# Editing an antibody against a rubrerythrin domain protein

The target is a rubrerythrin diiron-binding domain-containing protein from Thermotogota.

Target (residues unprefixed): MIGPRDLLNIALRIESTGYSYYKNLTEKTEGETKALFERLAEQERDHSRKFKEILEKYEQDLNPSDEVLGYLEALAEISIFPKLEETPPDDLREAVRRAIEVEKDSIVFYSEILSYVPEKEPVQTIIDEEKKHLRDLLRLEV

Starting antibody Fv (heavy chain H:, light chain L:, each numbered sequentially): VH: QITLKESGPTLVKPTQTLTLTCTVSGFSLTSYKVNWIRQPPGKALEWLGVISRDGSTYYNAAFMSRLTITKDNSKNQVVLTMNNMDPVDTATYYCARNQRFIPVNLFDYWGQGTLVTVSS VL: DIQMTQSPSSLSASVGDRVTITCKASQDILINLAWYQQKPGKAPKLLIYDASFRFTGVPDRFSGSGYGTDFTFTISSLQPEDIATYFCQQHFSYSATFGQGTKLEIK

Predicted complex (target, then binder):
């Protein structure tokens, strides 16, 4: 059963796995595409650090309803984790397509938890950066 | 109650093929990944490979030429096949369930293990 | 592969003592570090994952911390049933790797 602490833990996992995913893509790419993936990886690392800090500072202060927890658990189980559990595809076009779907799911998930964190600005900044990730990936010609 | 149990031969001769079966209970193989890990006597654990919910596999590069993992979801069985056994492959072999909310391999429940000895 | 190095290799302590074990990764693994307890003749049990999160049913005396390459596992007040080998495992790479273990004995 997922609890309030698990919401931030899910965010940590999304960002940690995102870092590993984009690092893998940098090893397979060159030029501007490689530079993009390097920036995305570093931002995922920074987001992971930020979520860890929020969890350490505020885990006792989170109080979403059972209905919200059930919804967020379902979102993670159905949408987010199946995409994150798979090894990145060898085909770059397919790997980018999956990254786009994960970025969309991350934005939805972080937007839902925004209401329950005491300091909203760090989470809002992460959401805005994930939206930029999405736009950059959609413009990428692979 | 979540359980995993390894079964198969405990003695194998060099060059033979090892086949071990992991029988699981309390969870579905369509919902969780299952791993094989071994521990040579007095040494660190070594991860061998994983079979995912959809049946795709990922193996440790050091073993992938000799290793096959398969499963039967309806029988709750995961099978390890390891070719060309050598005395250095003597170890306790474990199957372990992957933690659901950790995307990469983290092992929340383990079988009791089975010692496989490879000798003439 | 990502190398995991534990320190110390063995440790002797009295009941009630605070015990600290360290694990160093050969590269940045962010929070992706787990700790296991393995009693003699038994399978490992997961204690800590994501560097600091206790697995279900794990007593409060077990804790973890760290980020990046340097990680610490602590038993705040050692109990007799804590005699075991403890080891870390990185769950950053899809190819999991383990520390060599720290054997903990009670004086």

All structures and binding effects here are computed predictions, not measurements.

## 1. L:Ser52Tyr

Problem: L:Ser52 in CDR-L2 grazes Arg5 and Lys52. How does tyrosine affect recognition?

Solution: Predicted recognition suffers greatly, and no reliable pose emerges. The ring may be too bulky here. The starting design remains the running best.

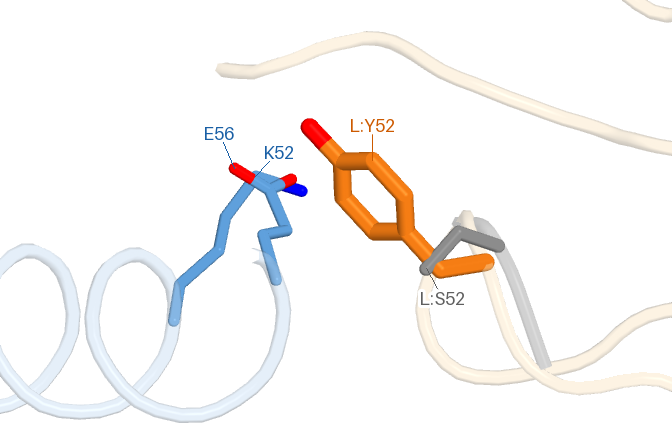
L:Ser52Tyr overlaid on the earlier pose near Lys52 and Glu56, with the old side chain gray, the new orange and target residues blue. Dashes in these pictures mark polar contacts in a single prediction; the text counts only contacts that most of the models share.

## 2. L:Tyr49Arg

Problem: Framework residue L:Tyr49 brushes Asn9 and Arg13. How does the arginine mutant compare with the running best?

Solution: Its predicted affinity falls short, and its placement is uncertain. Repulsion from the positively charged Arg13 is a plausible cause.

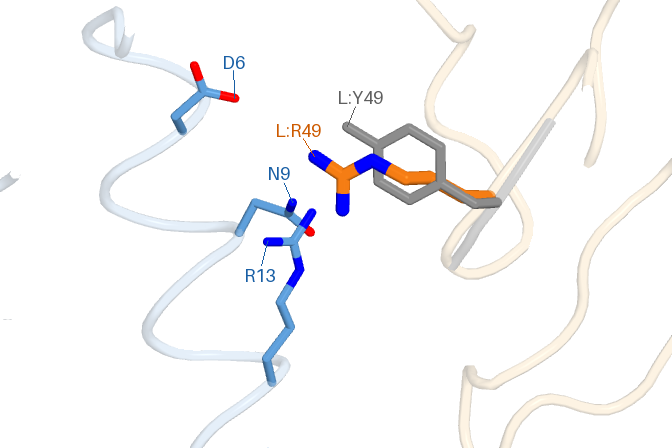
L:Tyr49Arg overlaid on the earlier pose near Asp6, Asn9 and Arg13.

## 3. L:Asp28Trp

Problem: L:Asp28 in CDR-L1 forms a salt bridge with Arg45. Any binding benefit from tryptophan?

Solution: None; it is a large predicted liability. No dependable pose is found, but a neutral ring cannot supply the charge pairing, which probably matters.

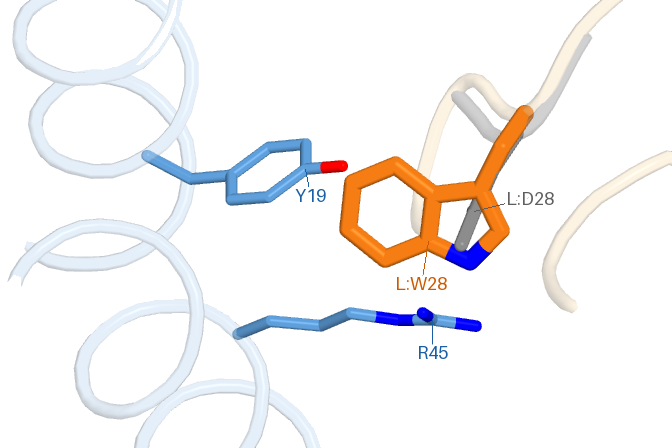
L:Asp28Trp overlaid on the earlier pose near Tyr19 and Arg45.

## 4. H:Pro103Gly

Problem: H:Pro103 in CDR-H3 rests against Arg13, Thr17 and Leu84. What does glycine do to recognition?

Solution: Predicted recognition improves, and the edit is carried forward. Glycine only skims Arg13, and H:Ile102 loses its packing there, so contacts do not explain the gain. Replacing rigid proline may let the loop settle more comfortably.

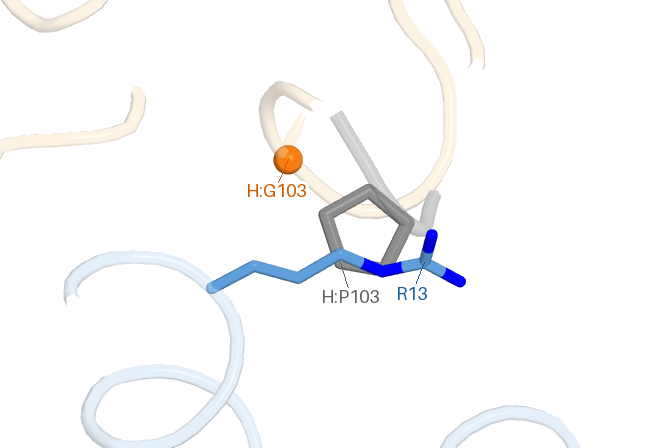
H:Pro103Gly near Arg13, with the old binder overlaid on the new pose.

## 5. H:Val104Ile

Problem: H:Val104 in CDR-H3 lightly touches Thr17. How does the isoleucine mutant compare in affinity?

Solution: It closely matches the running best in prediction and is not kept. Isoleucine merely brushes Arg13, Thr17 and Glu86, so its extra carbon probably buries little surface.

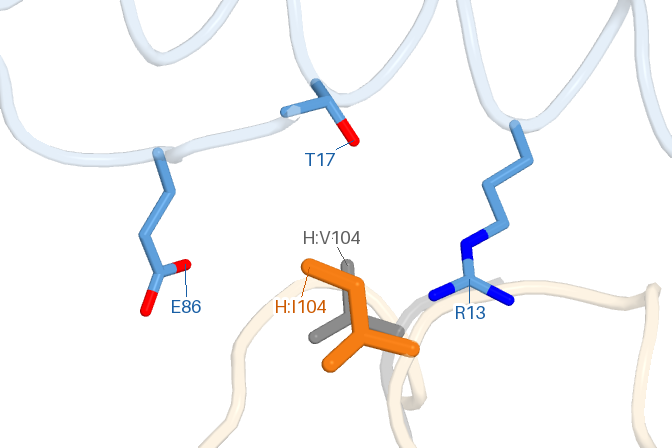
H:Val104Ile beside Arg13, Thr17 and Glu86.

## 6. H:Phe101Val

Problem: H:Phe101 in CDR-H3 now nestles against Ile2, Asp6, Ile10 and Phe81. Any benefit from valine?

Solution: None; predicted binding is far worse. Valine only grazes Arg13 and Glu73, and L:Leu30 loses its packing against Arg45. Valine seems too small to cover the ring's largely hydrophobic patch.

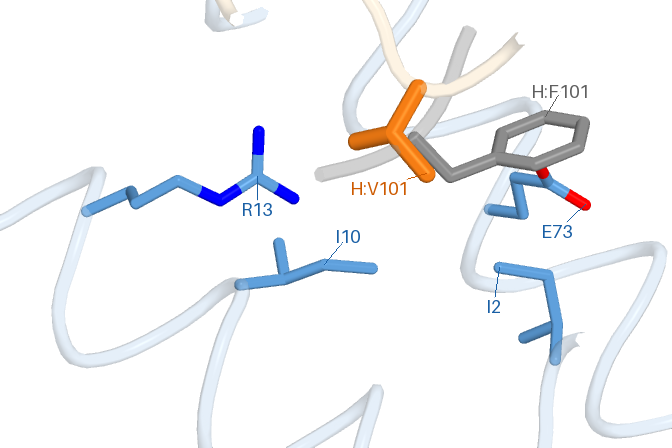
H:Phe101Val near Ile2, Ile10, Arg13 and Glu73, with the old binder overlaid on the new pose.

## 7. H:Arg53Ser/L:Tyr94Pro

Problem: H:Arg53 in CDR-H2 forms a salt bridge with Glu77, and L:Tyr94 in CDR-L3 hydrogen-bonds to the Leu84 backbone. How do serine and proline, respectively, affect recognition?

Solution: Predicted recognition suffers greatly, with no trustworthy pose. The lost charge, proline's backbone constraint or both could be responsible.

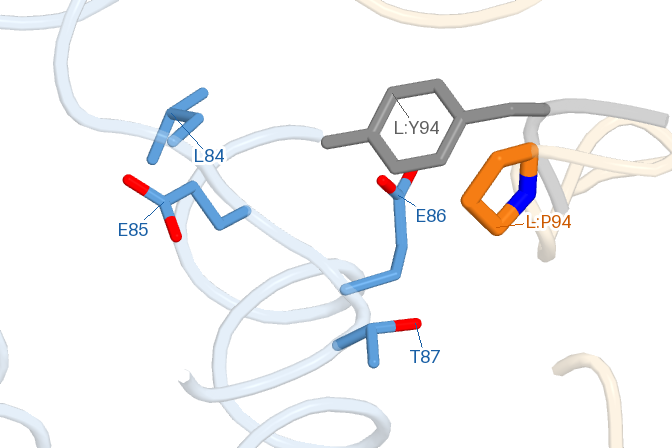
L:Tyr94Pro beside Leu84, Glu85, Glu86 and Thr87.

## 8. H:Val104Thr

Problem: H:Val104 makes only glancing contact with Thr17. How does the threonine mutant compare with the running best?

Solution: Predicted affinity is about the same, so valine stays. Threonine leans on Arg13, but this position appears indifferent to modest changes in size or polarity.

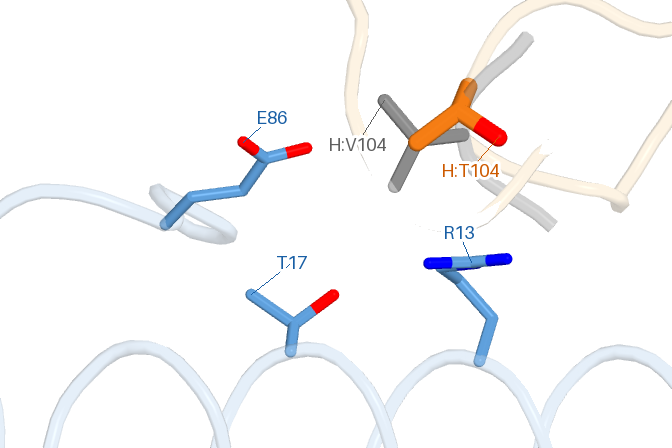
H:Val104Thr beside Arg13, Thr17 and Glu86.

## 9. H:Ile102Tyr/L:Asp50Phe

Problem: H:Ile102 in CDR-H3 lies against Asn9, while L:Asp50 in CDR-L2 skims Asn9, Leu12 and Lys52. Any benefit from making both aromatic?

Solution: None; the pair is a predicted liability. H:Tyr102 meets Asp6 and Asn9, hydrogen-bonding to the former; L:Phe50 covers Asn9, Leu12 and Arg13; and L:Tyr49 gains a hydrogen bond to Asn9. These added contacts leave the decline unexplained.

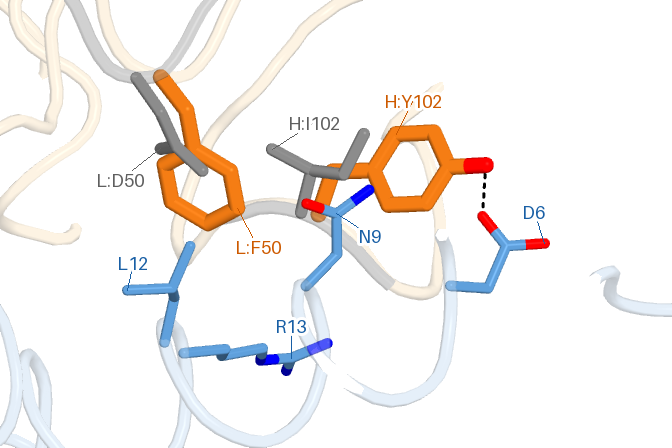
H:Ile102Tyr/L:Asp50Phe beside Asp6, Asn9, Leu12 and Arg13.

## 10. H:Ile102Val/L:Tyr94Val

Problem: H:Ile102 contacts Asn9, and L:Tyr94 hydrogen-bonds to the Leu84 backbone. What does valine at both positions do to recognition?

Solution: Modelled recognition improves, and both edits are carried forward. H:Val102 retains the Asn9 contact, while the L:Val94 backbone hydrogen-bonds to Glu86. Smaller side chains may fit more easily, though neither edit can be credited alone.

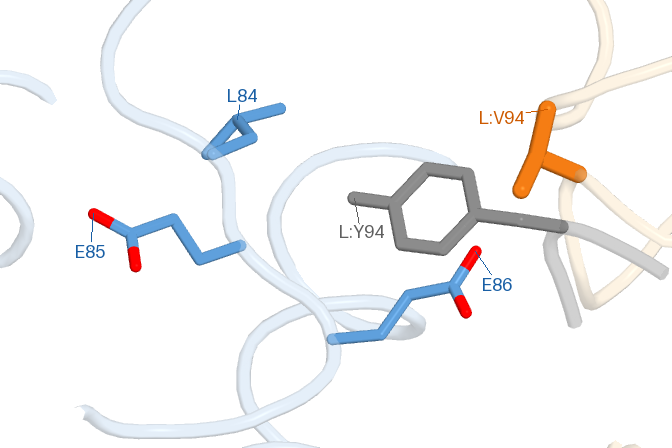
L:Tyr94Val beside Leu84, Glu85 and Glu86.

## 11. H:Gly103Ser

Problem: The H:Gly103 backbone now hydrogen-bonds to Arg13. How does the serine mutant compare?

Solution: Its predicted affinity falls far short of the running best. Serine just brushes Thr17, and both the Arg13 bond and the L:Val94 bond to Glu86 disappear. Since glycine also beats proline, the loop may need its backbone freedom or minimal size.

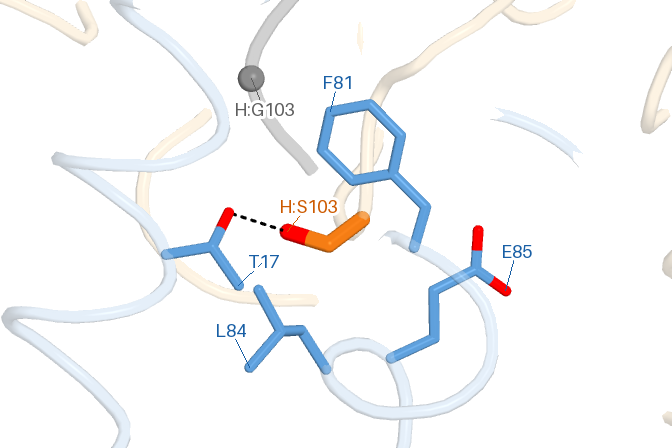
H:Gly103Ser near Thr17, Phe81, Leu84 and Glu85, with the old binder overlaid on the new pose.

## 12. H:Tyr32Asn

Problem: H:Tyr32 in CDR-H1 scarcely reaches Met1. Any binding benefit from asparagine?

Solution: None; binding is expected to weaken. Asparagine makes no consistent target contact, and L:Ser52 loses a hydrogen bond to Lys52. The effect may be indirect, perhaps through the ring's support of neighbouring loops.

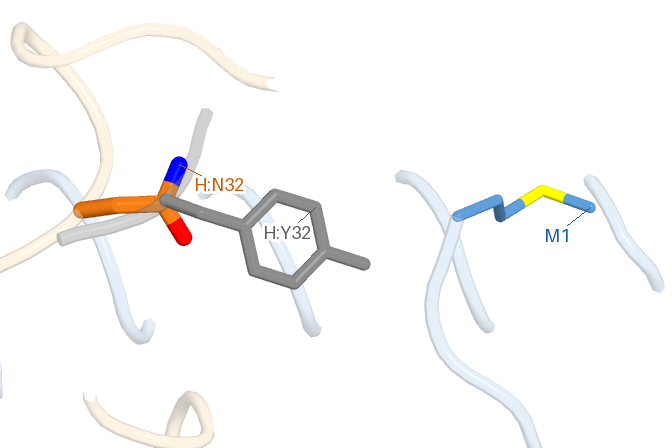
H:Tyr32Asn shown with Met1.

## 13. L:Leu30Ile

Problem: L:Leu30 in CDR-L1 sits against Ser16, Tyr19 and Arg45. How does isoleucine affect recognition?

Solution: Predicted recognition suffers greatly. Isoleucine keeps those partners and adds Ser48, while L:Asp28 gains packing against Arg45, so contacts do not explain the loss. Branching nearer the backbone might strain the loop.

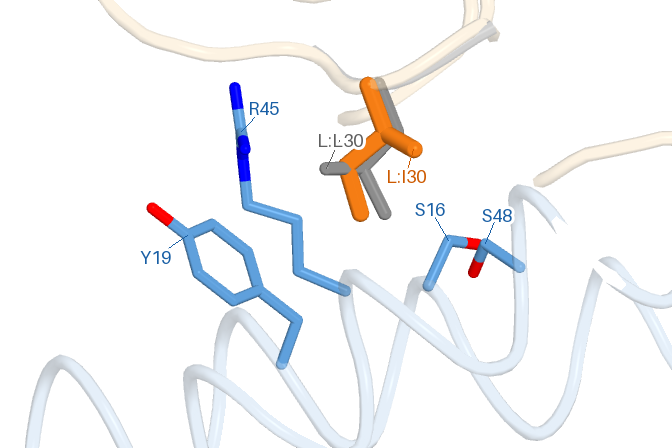
L:Leu30Ile beside Ser16, Tyr19, Arg45 and Ser48.

## 14. L:Asn32His/L:Phe92Gln

Problem: L:Asn32 in CDR-L1 hydrogen-bonds to Ser16, and L:Phe92 in CDR-L3 covers Tyr19 and Ser20. How does the mutant with histidine and glutamine compare?

Solution: Its computed affinity falls far short. The pose changes: L:His32 presses against Ser16 and hydrogen-bonds to its backbone and to Ser20, while L:Gln92 hardly reaches Tyr19. Lost aromatic packing or histidine's bulk could be responsible.

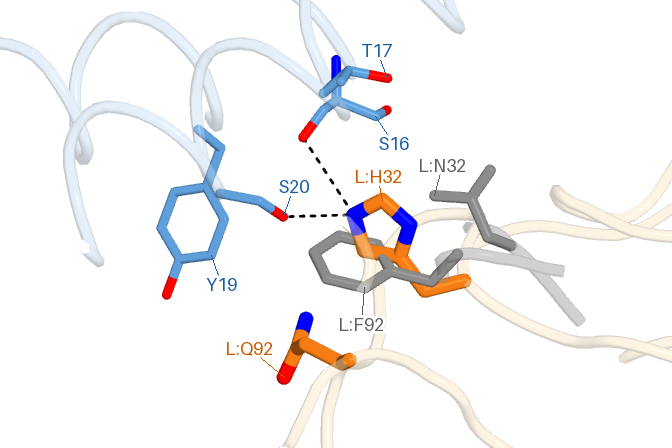
L:Asn32His/L:Phe92Gln beside Ser16, Thr17, Tyr19 and Ser20.

## 15. L:Ile31Leu

Problem: L:Ile31 in CDR-L1 rests on Leu12 and Lys52. Any binding benefit from leucine?

Solution: Yes, a predicted benefit, and the edit is carried forward. Leucine keeps the same partners, and H:Gly103 loses its backbone bond to Arg13. Contacts offer no explanation, though leucine's shape may fit better.

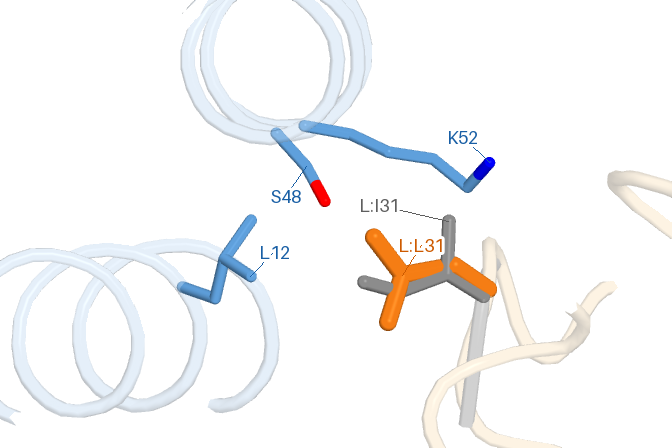
L:Ile31Leu beside Leu12, Ser48 and Lys52.

## 16. H:Arg100Pro/L:Leu31Ile

Problem: H:Arg100 in CDR-H3 forms salt bridges with Glu73 and Glu77, and its backbone hydrogen-bonds to Arg13. L:Leu31 contacts Leu12 and Lys52. How do proline and a return to isoleucine affect recognition?

Solution: Predicted recognition suffers greatly. Proline keeps the backbone bond but loses the salt bridges, while isoleucine retains its partners. Packing appears between H:Phe101 and Glu77 and between L:Val94 and Glu86, but vanishes between L:Asp28 and Tyr19. The reversion undoes an earlier gain, and the lost charge probably adds to the cost.

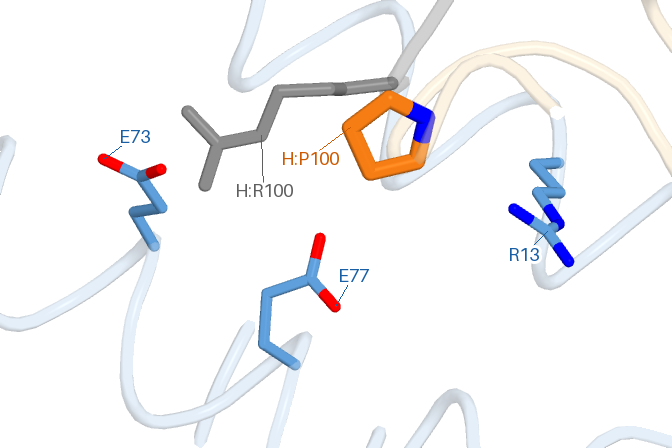
H:Arg100Pro beside Arg13, Glu73 and Glu77.

## 17. L:Ser93His

Problem: L:Ser93 in CDR-L3 hydrogen-bonds to Glu86. How does the histidine mutant compare with the running best?

Solution: Its predicted affinity falls short. Histidine keeps the bond and also lies against Glu86, while L:Phe92 gains contact with Ser16. Nothing in these contacts accounts for the decline.

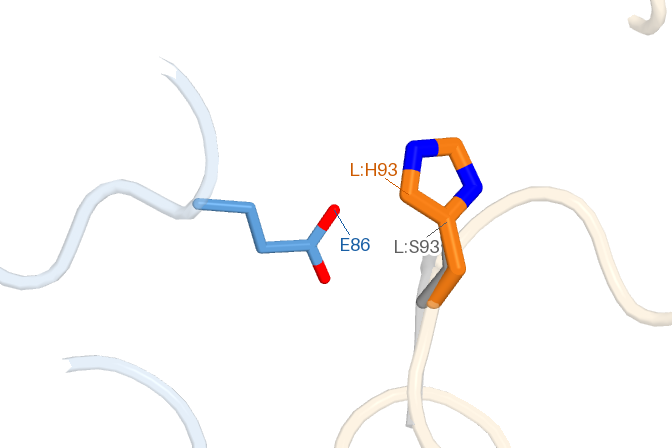
L:Ser93His beside Glu86.

## What this target wants

The overall best design carries H:Ile102Val/H:Pro103Gly/L:Ile31Leu/L:Tyr94Val. It is predicted to bind far better than the start, with a confidently modelled interface.

Final sequences: VH: QITLKESGPTLVKPTQTLTLTCTVSGFSLTSYKVNWIRQPPGKALEWLGVISRDGSTYYNAAFMSRLTITKDNSKNQVVLTMNNMDPVDTATYYCARNQRFVGVNLFDYWGQGTLVTVSS VL: DIQMTQSPSSLSASVGDRVTITCKASQDILLNLAWYQQKPGKAPKLLIYDASFRFTGVPDRFSGSGYGTDFTFTISSLQPEDIATYFCQQHFSVSATFGQGTKLEIK

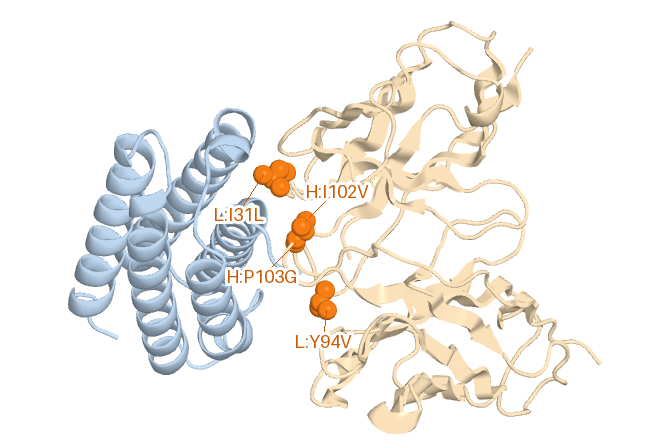
The final complex, with the target pale blue, the binder pale orange and changed side chains as orange spheres.

The predictions favor complementary charges: H:Arg100 facing Glu73 and Glu77, H:Arg53 facing Glu77, and L:Asp28 facing Arg45. They also favor well-shaped hydrophobic groups: aromatic H:Phe101 against Ile2, Ile10 and Phe81, L:Phe92 against Tyr19, and leucine over isoleucine at L:30 and L:31. The evidence for both arginines and L:Phe92 comes only from contacts and paired edits.

Elsewhere, compact residues fare best: glycine at H:103, hydrogen-bonding serines at L:52 and L:93, and valines together at H:102 and L:94. H:104 tolerates conservative changes.

The predictions discourage removing the salt bridges, shrinking H:Phe101 or H:Tyr32, placing arginine at L:49, and putting rings at the compact positions. Extra contacts alone are a poor guide, since several mutants gain them while losing predicted affinity.